The site is a mixed surface, and that is the difficulty. Greasy patches that reward nonpolar side chains lie next to charged groups of both signs and to exposed backbone that rewards hydrogen bonding. A binder has to satisfy all of these at once, in little space.

The target is pyridoxamine 5'-phosphate oxidase from Hyphomicrobiales, an enzyme that makes the active form of vitamin B6. The binder is a nanobody, numbered sequentially along its chain. All structures and effects here are computed from models of the interface; none has been measured.

Target sequence: MDDFHTKRMILEFLRKHTLAVIATCHRNGTPEAATVDFSVRDNLEIVFSTFKDTRKFDNLAERPGVAFVIGWNDNITVQYEGEATRVPAADIEQYQEAYLNSVPADREFIERGAVMFKATPRWIRYSDFNKEPPELIKIQF

Starting nanobody sequence: QVQLQESGGGLVQPGGSLRLSCAASGTNIQFHAMGWYRQAPGKERELVASISGIGNTAYAESVEGRFTISRDNVKNTLYLQMNSLKPEDTAMYYCRDYVHDSWGQGTQVTVSS

Co-folded model of the target and the binder:
Amino acid sequence: MDDFHTKRMILEFLRKHTLAVIATCHRNGTPEAATVDFSVRDNLEIVFSTFKDTRKFDNLAERPGVAFVIGWNDNITVQYEGEATRVPAADIEQYQEAYLNSVPADREFIERGAVMFKATPRWIRYSDFNKEPPELIKIQF
Amino acid sequence: QVQLQESGGGLVQPGGSLRLSCAASGTNIQFHAMGWYRQAPGKERELVASISGIGNTAYAESVEGRFTISRDNVKNTLYLQMNSLKPEDTAMYYCRDYVHDSWGQGTQVTVSS
Repeated sequence: MDDFHTKRMILEFLRKHTLAVIATCHRNGTPEAATVDFSVRDNLEIVFSTFKDTRKFDNLAERPGVAFVIGWNDNITVQYEGEATRVPAADIEQYQEAYLNSVPADREFIERGAVMFKATPRWIRYSDFNKEPPELIKIQF
Repeated sequence: QVQLQESGGGLVQPGGSLRLSCAASGTNIQFHAMGWYRQAPGKERELVASISGIGNTAYAESVEGRFTISRDNVKNTLYLQMNSLKPEDTAMYYCRDYVHDSWGQGTQVTVSS
């Protein structure tokens, strides 16, 4: 019943961030991590971009599984697991406009050929260790 | 509370240089999307330079090649280096933190002969 309010609370937290750690998987099973600028949509999709010559691009081309960590300051973190795919050509203008409202500096990054991805969540955990006991909130999609 | 304080403005001759600073308190700006805006008399406020969390930068066409945005994570301060200043660069300059949607109060830059 509180699923709507929980998703809203997590969305509000994610909206206060523009940098994430992304984790992707190499074909040999090796986890690989990097930082990305990101924005979040009302439906909890994460939008990010990367160049075609990066390891995360290659990994996601074969394996869409992705994880993010966001907001590690102040003893609060979000762990976000899901699948990332390229934004379809038909949707690029909509996704790009919304993204650049949050991260205008990436305009030139995208113009120089960065590929835009969207991630759909499968599982999210919000952890707040400022509380006693710690507040741990999970969403399974 | 998040506070942004701009400094470094002043009167300068055409062709001169200034470096603006935006000191942040109440938040760590190291990985924030940040920007510099300006507003000249009778004109709308415009974005002139921006920096992303991973360090990508973008510039308005009118200042590209002359202005450089950067930040110092130790000092928690955003900078705008302005070179080859022109009279049309005269404006009130504002710092913005996109994460908190916060603005400074501005610093005046006046370029005149």

On the target, a largely helical stretch runs from Asn101 to Phe109 and includes Pro104, Ala105, Asp106 and Glu108. Beside it are the strand residues Leu19, Thr35, Val36 and Asp37, and the loop residues Thr18, Trp72 and Asn73. Lys16 adds a positive charge. The nanobody meets this surface with all three of its CDR loops.

Each candidate alters the working design, which is the best version so far. A change is kept only if it is predicted to improve on that version.

## Candidate 1: phenylalanine in place of Tyr59

Tyr59, in CDR2, sits at the edge of the interface, only just within reach of target Glu108. The change removes the ring's hydroxyl and keeps the ring. How does the complex respond?

Result: The change is predicted to leave the stability of the complex essentially as it was, so Tyr59 stays. Phe59 sits equally loosely near Glu108. The hydroxyl probably does little here, since it has no modelled partner on the target.

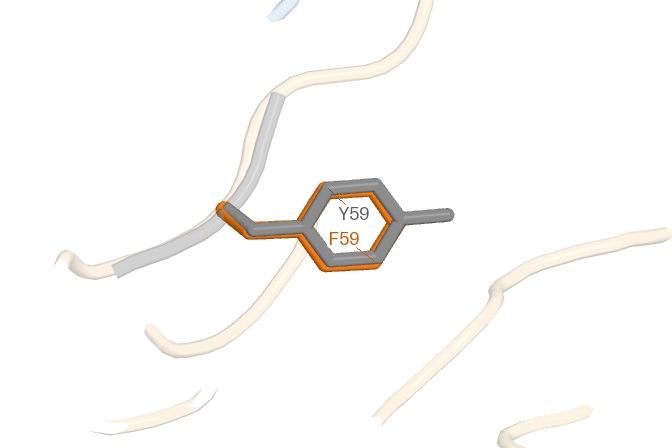
Close-up of phenylalanine in place of Tyr59, with the old side chain in gray and the new one in orange; no target residue is close enough to be drawn in blue. These views use one predicted model apiece and draw its polar contacts as dashes; the text counts only contacts that most of the models share.

## Candidate 2: lysine in place of Ala58

Ala58, in CDR2, rests against target Ala105 and Glu108. Lysine is long and positively charged, and Glu108 is negative. Does the complex gain or lose?

Result: The change is predicted to destabilize the complex, and Ala58 is retained. The model does not place Lys58 reliably, so its contacts cannot be read. A long charged chain may simply suit this spot less well than a small nonpolar one, even with an acid nearby.

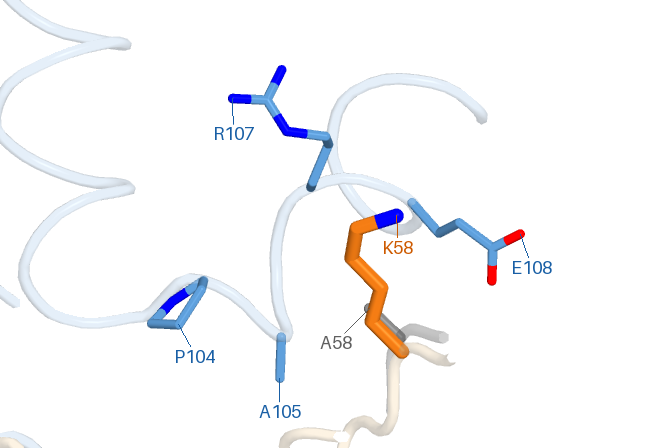
Close-up of lysine in place of Ala58, with target Pro104, Ala105, Arg107 and Glu108.

## Candidate 3: valine in place of Tyr98

Tyr98, in CDR3, lies against target Pro104. Valine is also able to make nonpolar contact, but it is much smaller and has no ring. What follows from the exchange?

Result: The change is predicted to stabilize the complex, and Val98 joins the working design. Val98 still touches Pro104. Elsewhere, the binder's Phe31 now reaches target Trp72 and Asn73, and the side chain of His32 hydrogen-bonds to the backbone of Lys16. A plausible reading is that the smaller side chain lets the neighbouring loops settle more closely.

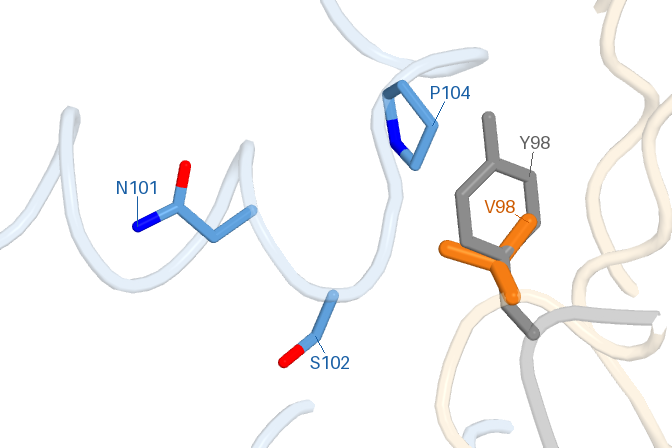
Close-up of valine in place of Tyr98, with target Asn101, Ser102 and Pro104.

## Candidate 4: valine in place of Ser50

In the working design, Ser50 of CDR2 touches target Ala105, and its side chain hydrogen-bonds to that residue's backbone. Valine offers more nonpolar surface but cannot form the bond. Which matters more?

Result: This candidate is predicted to destabilize the complex, so Ser50 stays. Val50 lies against both Pro104 and Ala105, but the hydrogen bond is gone. The added nonpolar contact probably does not make up for that loss.

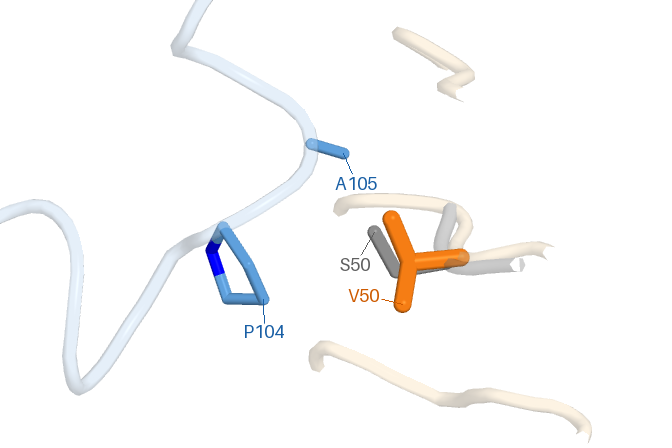
Close-up of valine in place of Ser50, with target Pro104 and Ala105.

## Candidate 5: glutamine in place of Ile54

Ile54, in CDR2, lies along the target strand, touching Thr35, Val36 and Asp37, while its own backbone hydrogen-bonds to Asp37. Glutamine gives up nonpolar character for a side chain that can hydrogen-bond. Is that a good trade here?

Result: The change is predicted to stabilize the complex, and Gln54 enters the working design beside Val98. Gln54 keeps the backbone bond and the contacts with Val36 and Asp37, and its side chain adds a hydrogen bond to the backbone of Asp37. Val98 also meets Ser102, while His32 loses its bond to Lys16. The extra bond to the strand is the likeliest source of the gain.

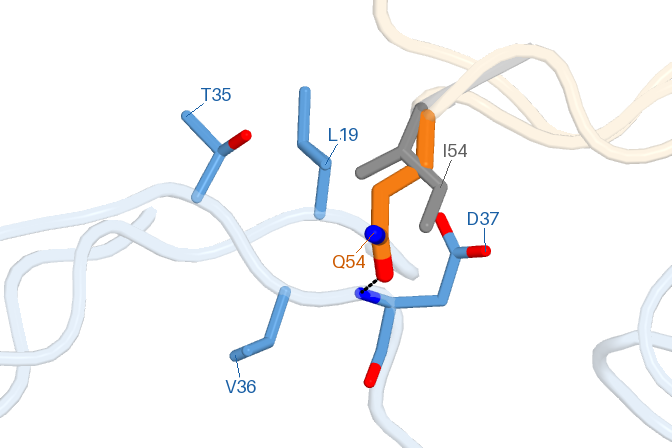
Close-up of glutamine in place of Ile54, with target Leu19, Thr35, Val36 and Asp37.

## Candidate 6: serine in place of Ala58

Position 58 comes up again, and Ala58 now touches target Ala105. Serine is nearly as small as alanine but carries a hydroxyl. Does a little polarity help or hurt?

Result: The candidate is predicted to destabilize the complex, and Ala58 remains. Ser58 still touches Ala105, but the binder's Ala33 loses its contact with target Thr18. The new hydroxyl has no modelled partner on the target, which may be part of the cost.

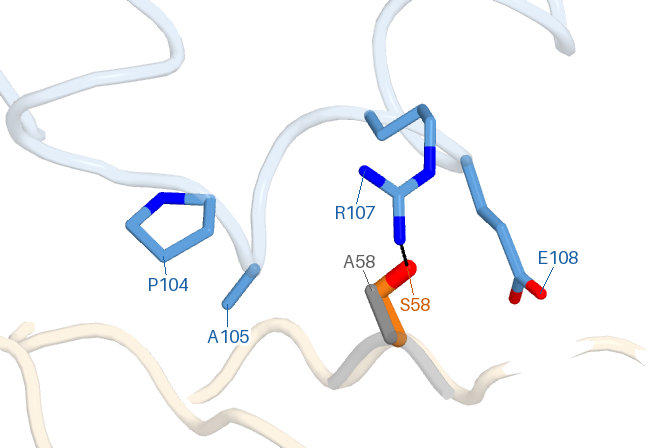
Close-up of serine in place of Ala58, with target Pro104, Ala105, Arg107 and Glu108.

## Candidate 7: valine in place of Asn56

Asn56, in CDR2, touches target Ala105 and Phe109 and hydrogen-bonds to Asp106. Valine could still meet the nonpolar neighbours, but not the acid. What becomes of the complex?

Result: It is predicted to be strongly destabilized, so Asn56 stays. The model gives no dependable placement for Val56. Losing the polar group that answers Asp106 is a reasonable explanation.

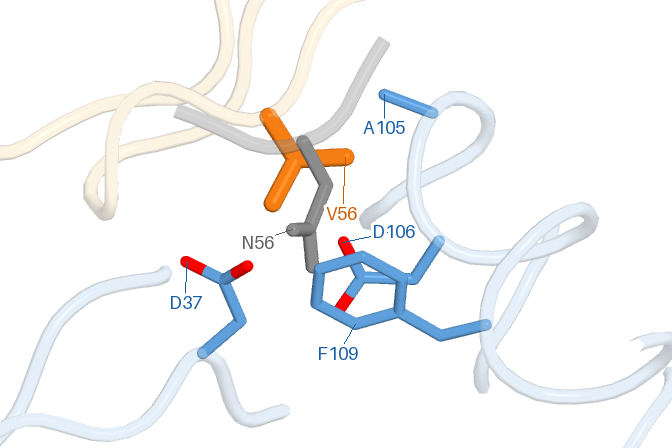
Close-up of valine in place of Asn56, with target Asp37, Ala105, Asp106 and Phe109.

## Candidate 8: lysine in place of Tyr59

In the working design, the backbone of Tyr59 now hydrogen-bonds to target Arg107. Lysine replaces the aromatic ring with a flexible, positively charged chain. Can this position accept it?

Result: The change is predicted to destabilize the complex, and Tyr59 is kept. Lys59 only hovers near Glu108, the backbone bond to Arg107 disappears, and Asn56 loses its contact with Ala105. An aromatic ring may suit this position better than a charged chain, which would also fit the neutral result with phenylalanine.

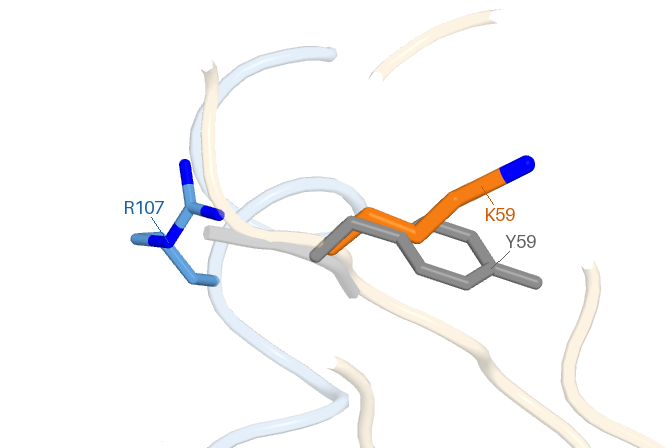
Close-up of lysine in place of Tyr59, with target Arg107.

## Candidate 9: leucine in place of Gln54

Gln54 touches target Val36 and Asp37 and forms two kinds of hydrogen bond to Asp37: one from its own backbone, and one from its side chain to the target's backbone. Leucine is of similar size but nonpolar. What is the effect?

Result: The complex is predicted to be strongly destabilized, and Gln54 stays. Leu54 gains contact with Leu19 and Thr35 and keeps the backbone bond, but the side-chain bond is lost. As with isoleucine earlier, greater nonpolar contact does not seem to replace that bond.

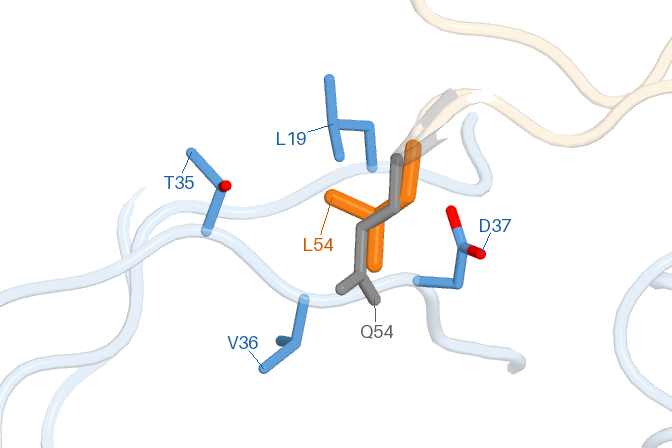
Close-up of leucine in place of Gln54, with target Leu19, Thr35, Val36 and Asp37.

## Candidate 10: serine in place of Asn56

Asn56 still touches target Ala105 and Phe109 and hydrogen-bonds to Asp106. Serine is polar too, but shorter. Is polarity alone enough?

Result: This candidate is predicted to destabilize the complex strongly, so Asn56 remains. Ser56 has no trustworthy modelled position. Its side chain may be too short to do the work of asparagine.

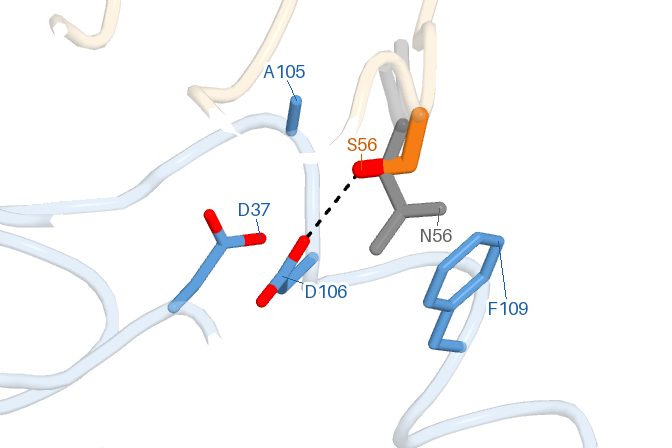
Close-up of serine in place of Asn56, with target Asp37, Ala105, Asp106 and Phe109.

## Candidate 11: histidine in place of Thr57

Thr57, in CDR2, lies at the margin, with only slight contact to target Ala105 and Glu108. Histidine is larger and has an aromatic ring. Does it find more to hold?

Result: The change is predicted to destabilize the complex, and Thr57 stays. His57 makes the same slight contacts as before, while Ala33 loses its touch on Thr18. These contacts do not really explain the result.

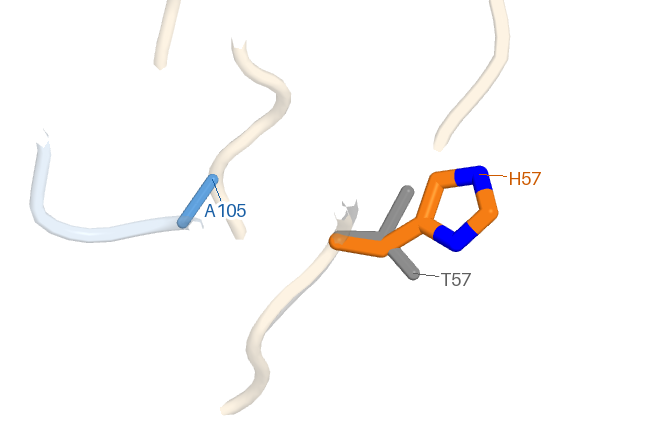
Close-up of histidine in place of Thr57, with target Ala105.

## Candidate 12: valine in place of Ala33

Ala33, in CDR1, touches target Thr18, and its backbone hydrogen-bonds to the same residue. Valine is a somewhat larger nonpolar side chain. Is there room for it, and use for it?

Result: The change is predicted to stabilize the complex, and Val33 joins Val98 and Gln54 in the working design. Val33 touches Thr18, Val103 and Pro104, though its backbone bond to Thr18 is gone. The backbone of Tyr59 gains a bond to Glu108, while Ser50 loses its bond to Ala105 and Asn56 its contact there. The wider nonpolar contact probably outweighs these losses.

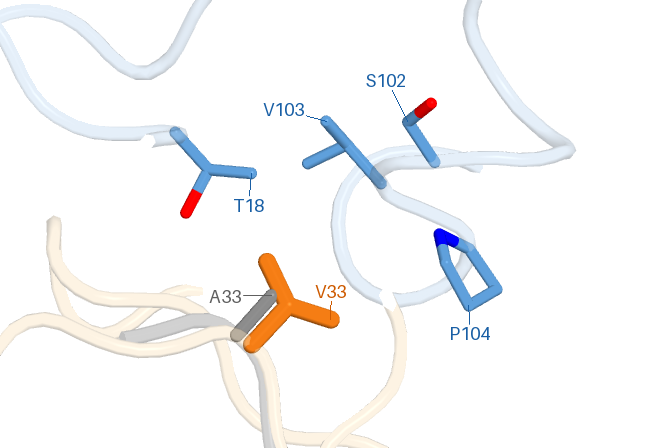
Close-up of valine in place of Ala33, with target Thr18, Ser102, Val103 and Pro104.

## Candidate 13: arginine in place of Gly53

Gly53, in CDR2, has no side chain and comes only marginally close to target Leu19 and Asp37. Arginine is long and positive, and Asp37 is negative. Does the charge pairing pay off?

Result: The complex is predicted to be strongly destabilized, and Gly53 is retained. Arg53 cannot be placed with any certainty. The bulk of the new side chain may cost more than attraction to Asp37 could return.

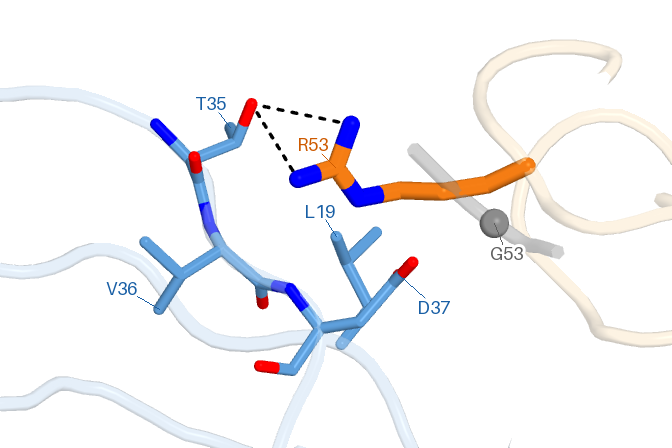
Close-up of arginine in place of Gly53, with target Leu19, Thr35, Val36 and Asp37.

## Candidate 14: tyrosine in place of His100

His100, in CDR3, lies against target Lys16. Tyrosine keeps an aromatic ring but is larger. How does the contact fare?

Result: The change is predicted to destabilize the complex strongly, so His100 stays. Tyr100 has only a loose brush with Lys16, and the neighbouring Val99 loses its contact with Ser102. The larger side chain possibly fits poorly and disturbs the loop.

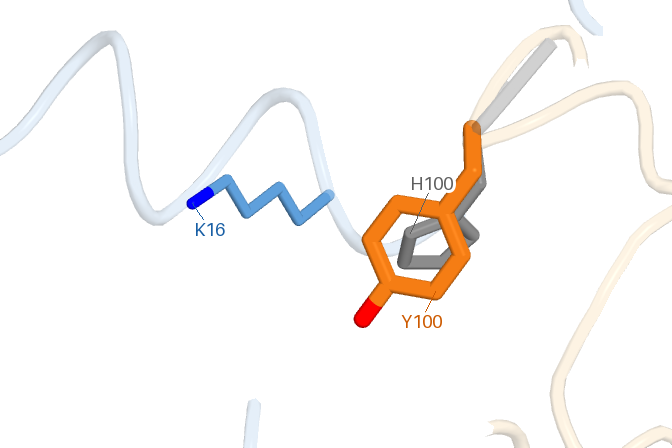
Close-up of tyrosine in place of His100, with target Lys16.

## Candidate 15: tryptophan in place of His100

The same histidine, still resting on target Lys16, now gives way to the largest aromatic side chain. Does more ring surface suit the lysine?

Result: Here too the complex is predicted to be strongly destabilized, and His100 is kept. The position of Trp100 is too uncertain to interpret. Together with tyrosine, it suggests that size is a problem here.

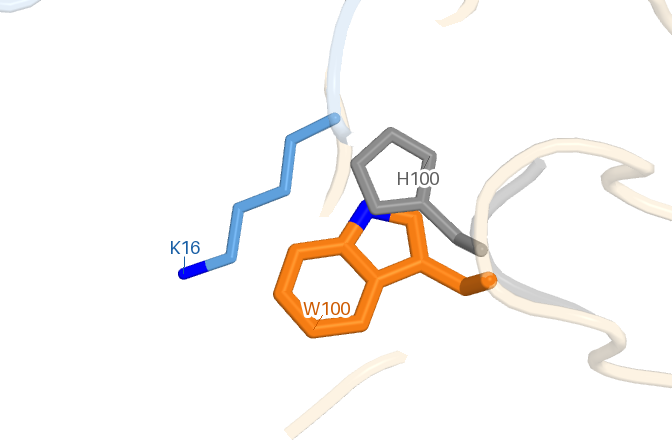
Close-up of tryptophan in place of His100, with target Lys16.

## Candidate 16: leucine in place of Phe31

Phe31, in CDR1, touches target Leu19 and Asn73. Leucine is nonpolar as well, but smaller and without a ring. Is nonpolar character sufficient?

Result: The candidate is predicted to destabilize the complex, and Phe31 stays. Leu31 touches Trp72 and Asn73, and the backbones of both Leu31 and Val33 now hydrogen-bond to Thr18. Against that, the contact with Leu19 is lost, as is Val99's with Ser102. The flat aromatic surface of phenylalanine may be what the site prefers.

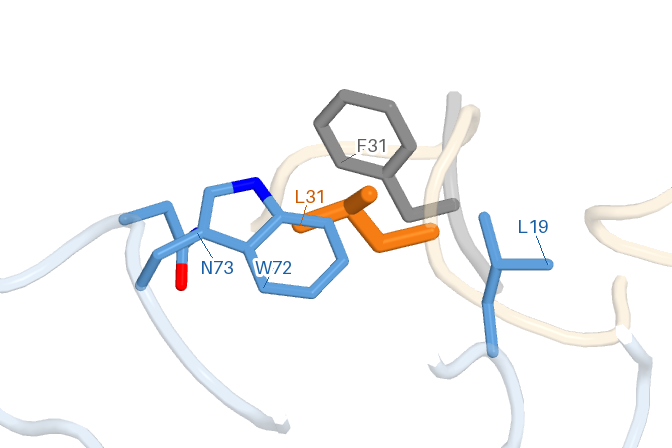
Close-up of leucine in place of Phe31, with target Leu19, Trp72 and Asn73.

## Candidate 17: arginine in place of Asn56

In the working design, Asn56 hydrogen-bonds to both target Asp37 and Asp106 and touches Phe109. Arginine brings a positive charge towards two acids. Does it improve on asparagine?

Result: The change is predicted to destabilize the complex strongly, and Asn56 stays. Arg56 forms a salt bridge with Asp37 and still touches Phe109, but the bond to Asp106 is gone. Gln54 shifts as well: it gains contacts with Leu19 and Thr35, including a hydrogen bond to Thr35, but loses its side-chain bond to the backbone of Asp37. Those lost bonds may account for part of the result, though the contacts alone do not explain its size.

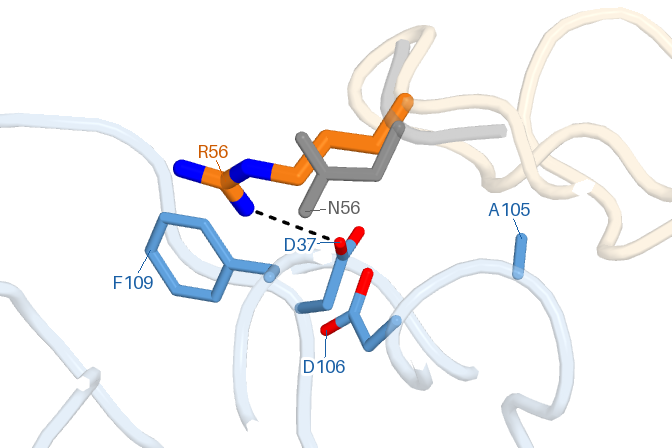
Close-up of arginine in place of Asn56, with target Asp37, Ala105, Asp106 and Phe109.

## The best design and what the site wants

The best design carries Val33, Gln54 and Val98, and its complex is predicted to be far more stable than that of the starting nanobody.

Final nanobody sequence: QVQLQESGGGLVQPGGSLRLSCAASGTNIQFHVMGWYRQAPGKERELVASISGQGNTAYAESVEGRFTISRDNVKNTLYLQMNSLKPEDTAMYYCRDVVHDSWGQGTQVTVSS

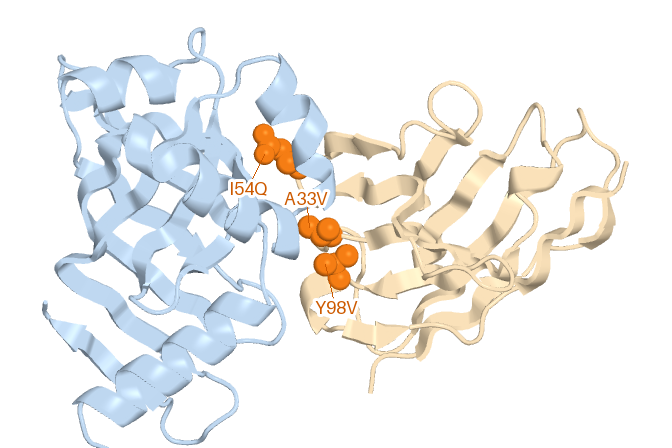
The whole final complex, with the target in pale blue, the binder in pale orange, and the side chains that differ from the start as orange spheres.

For this target, the predictions favor matching each part of the surface separately. Along the strand at Asp37, position 54 wants a side chain that can hydrogen-bond to the target's backbone: glutamine is favored over both isoleucine and leucine. Position 56 wants asparagine, which reaches Asp37 and Asp106; valine, serine and arginine all fare much worse, so neither polarity nor positive charge is enough by itself.

Around Thr18, Val103 and Pro104, compact nonpolar side chains do well. Valine is favored over alanine at position 33 and over tyrosine at position 98. Position 31 favors phenylalanine over leucine. Position 58 favors small, nonpolar alanine, since both serine and lysine are predicted to weaken the complex.

Serine is favored over valine at position 50, perhaps for its hydrogen bond to Ala105. That reason is tentative, because the bond is absent from the final model. At position 59 an aromatic ring is safe, with or without its hydroxyl, and lysine is not.

What to avoid is mostly bulk or charge placed where space is short: arginine at position 53, or tyrosine or tryptophan in place of His100 beside Lys16. A nearby opposite charge on the target is not reason enough to add a long charged side chain. One flaw remains untested: the binder's Glu64 sits close to target Glu108, and the two negative charges should repel each other.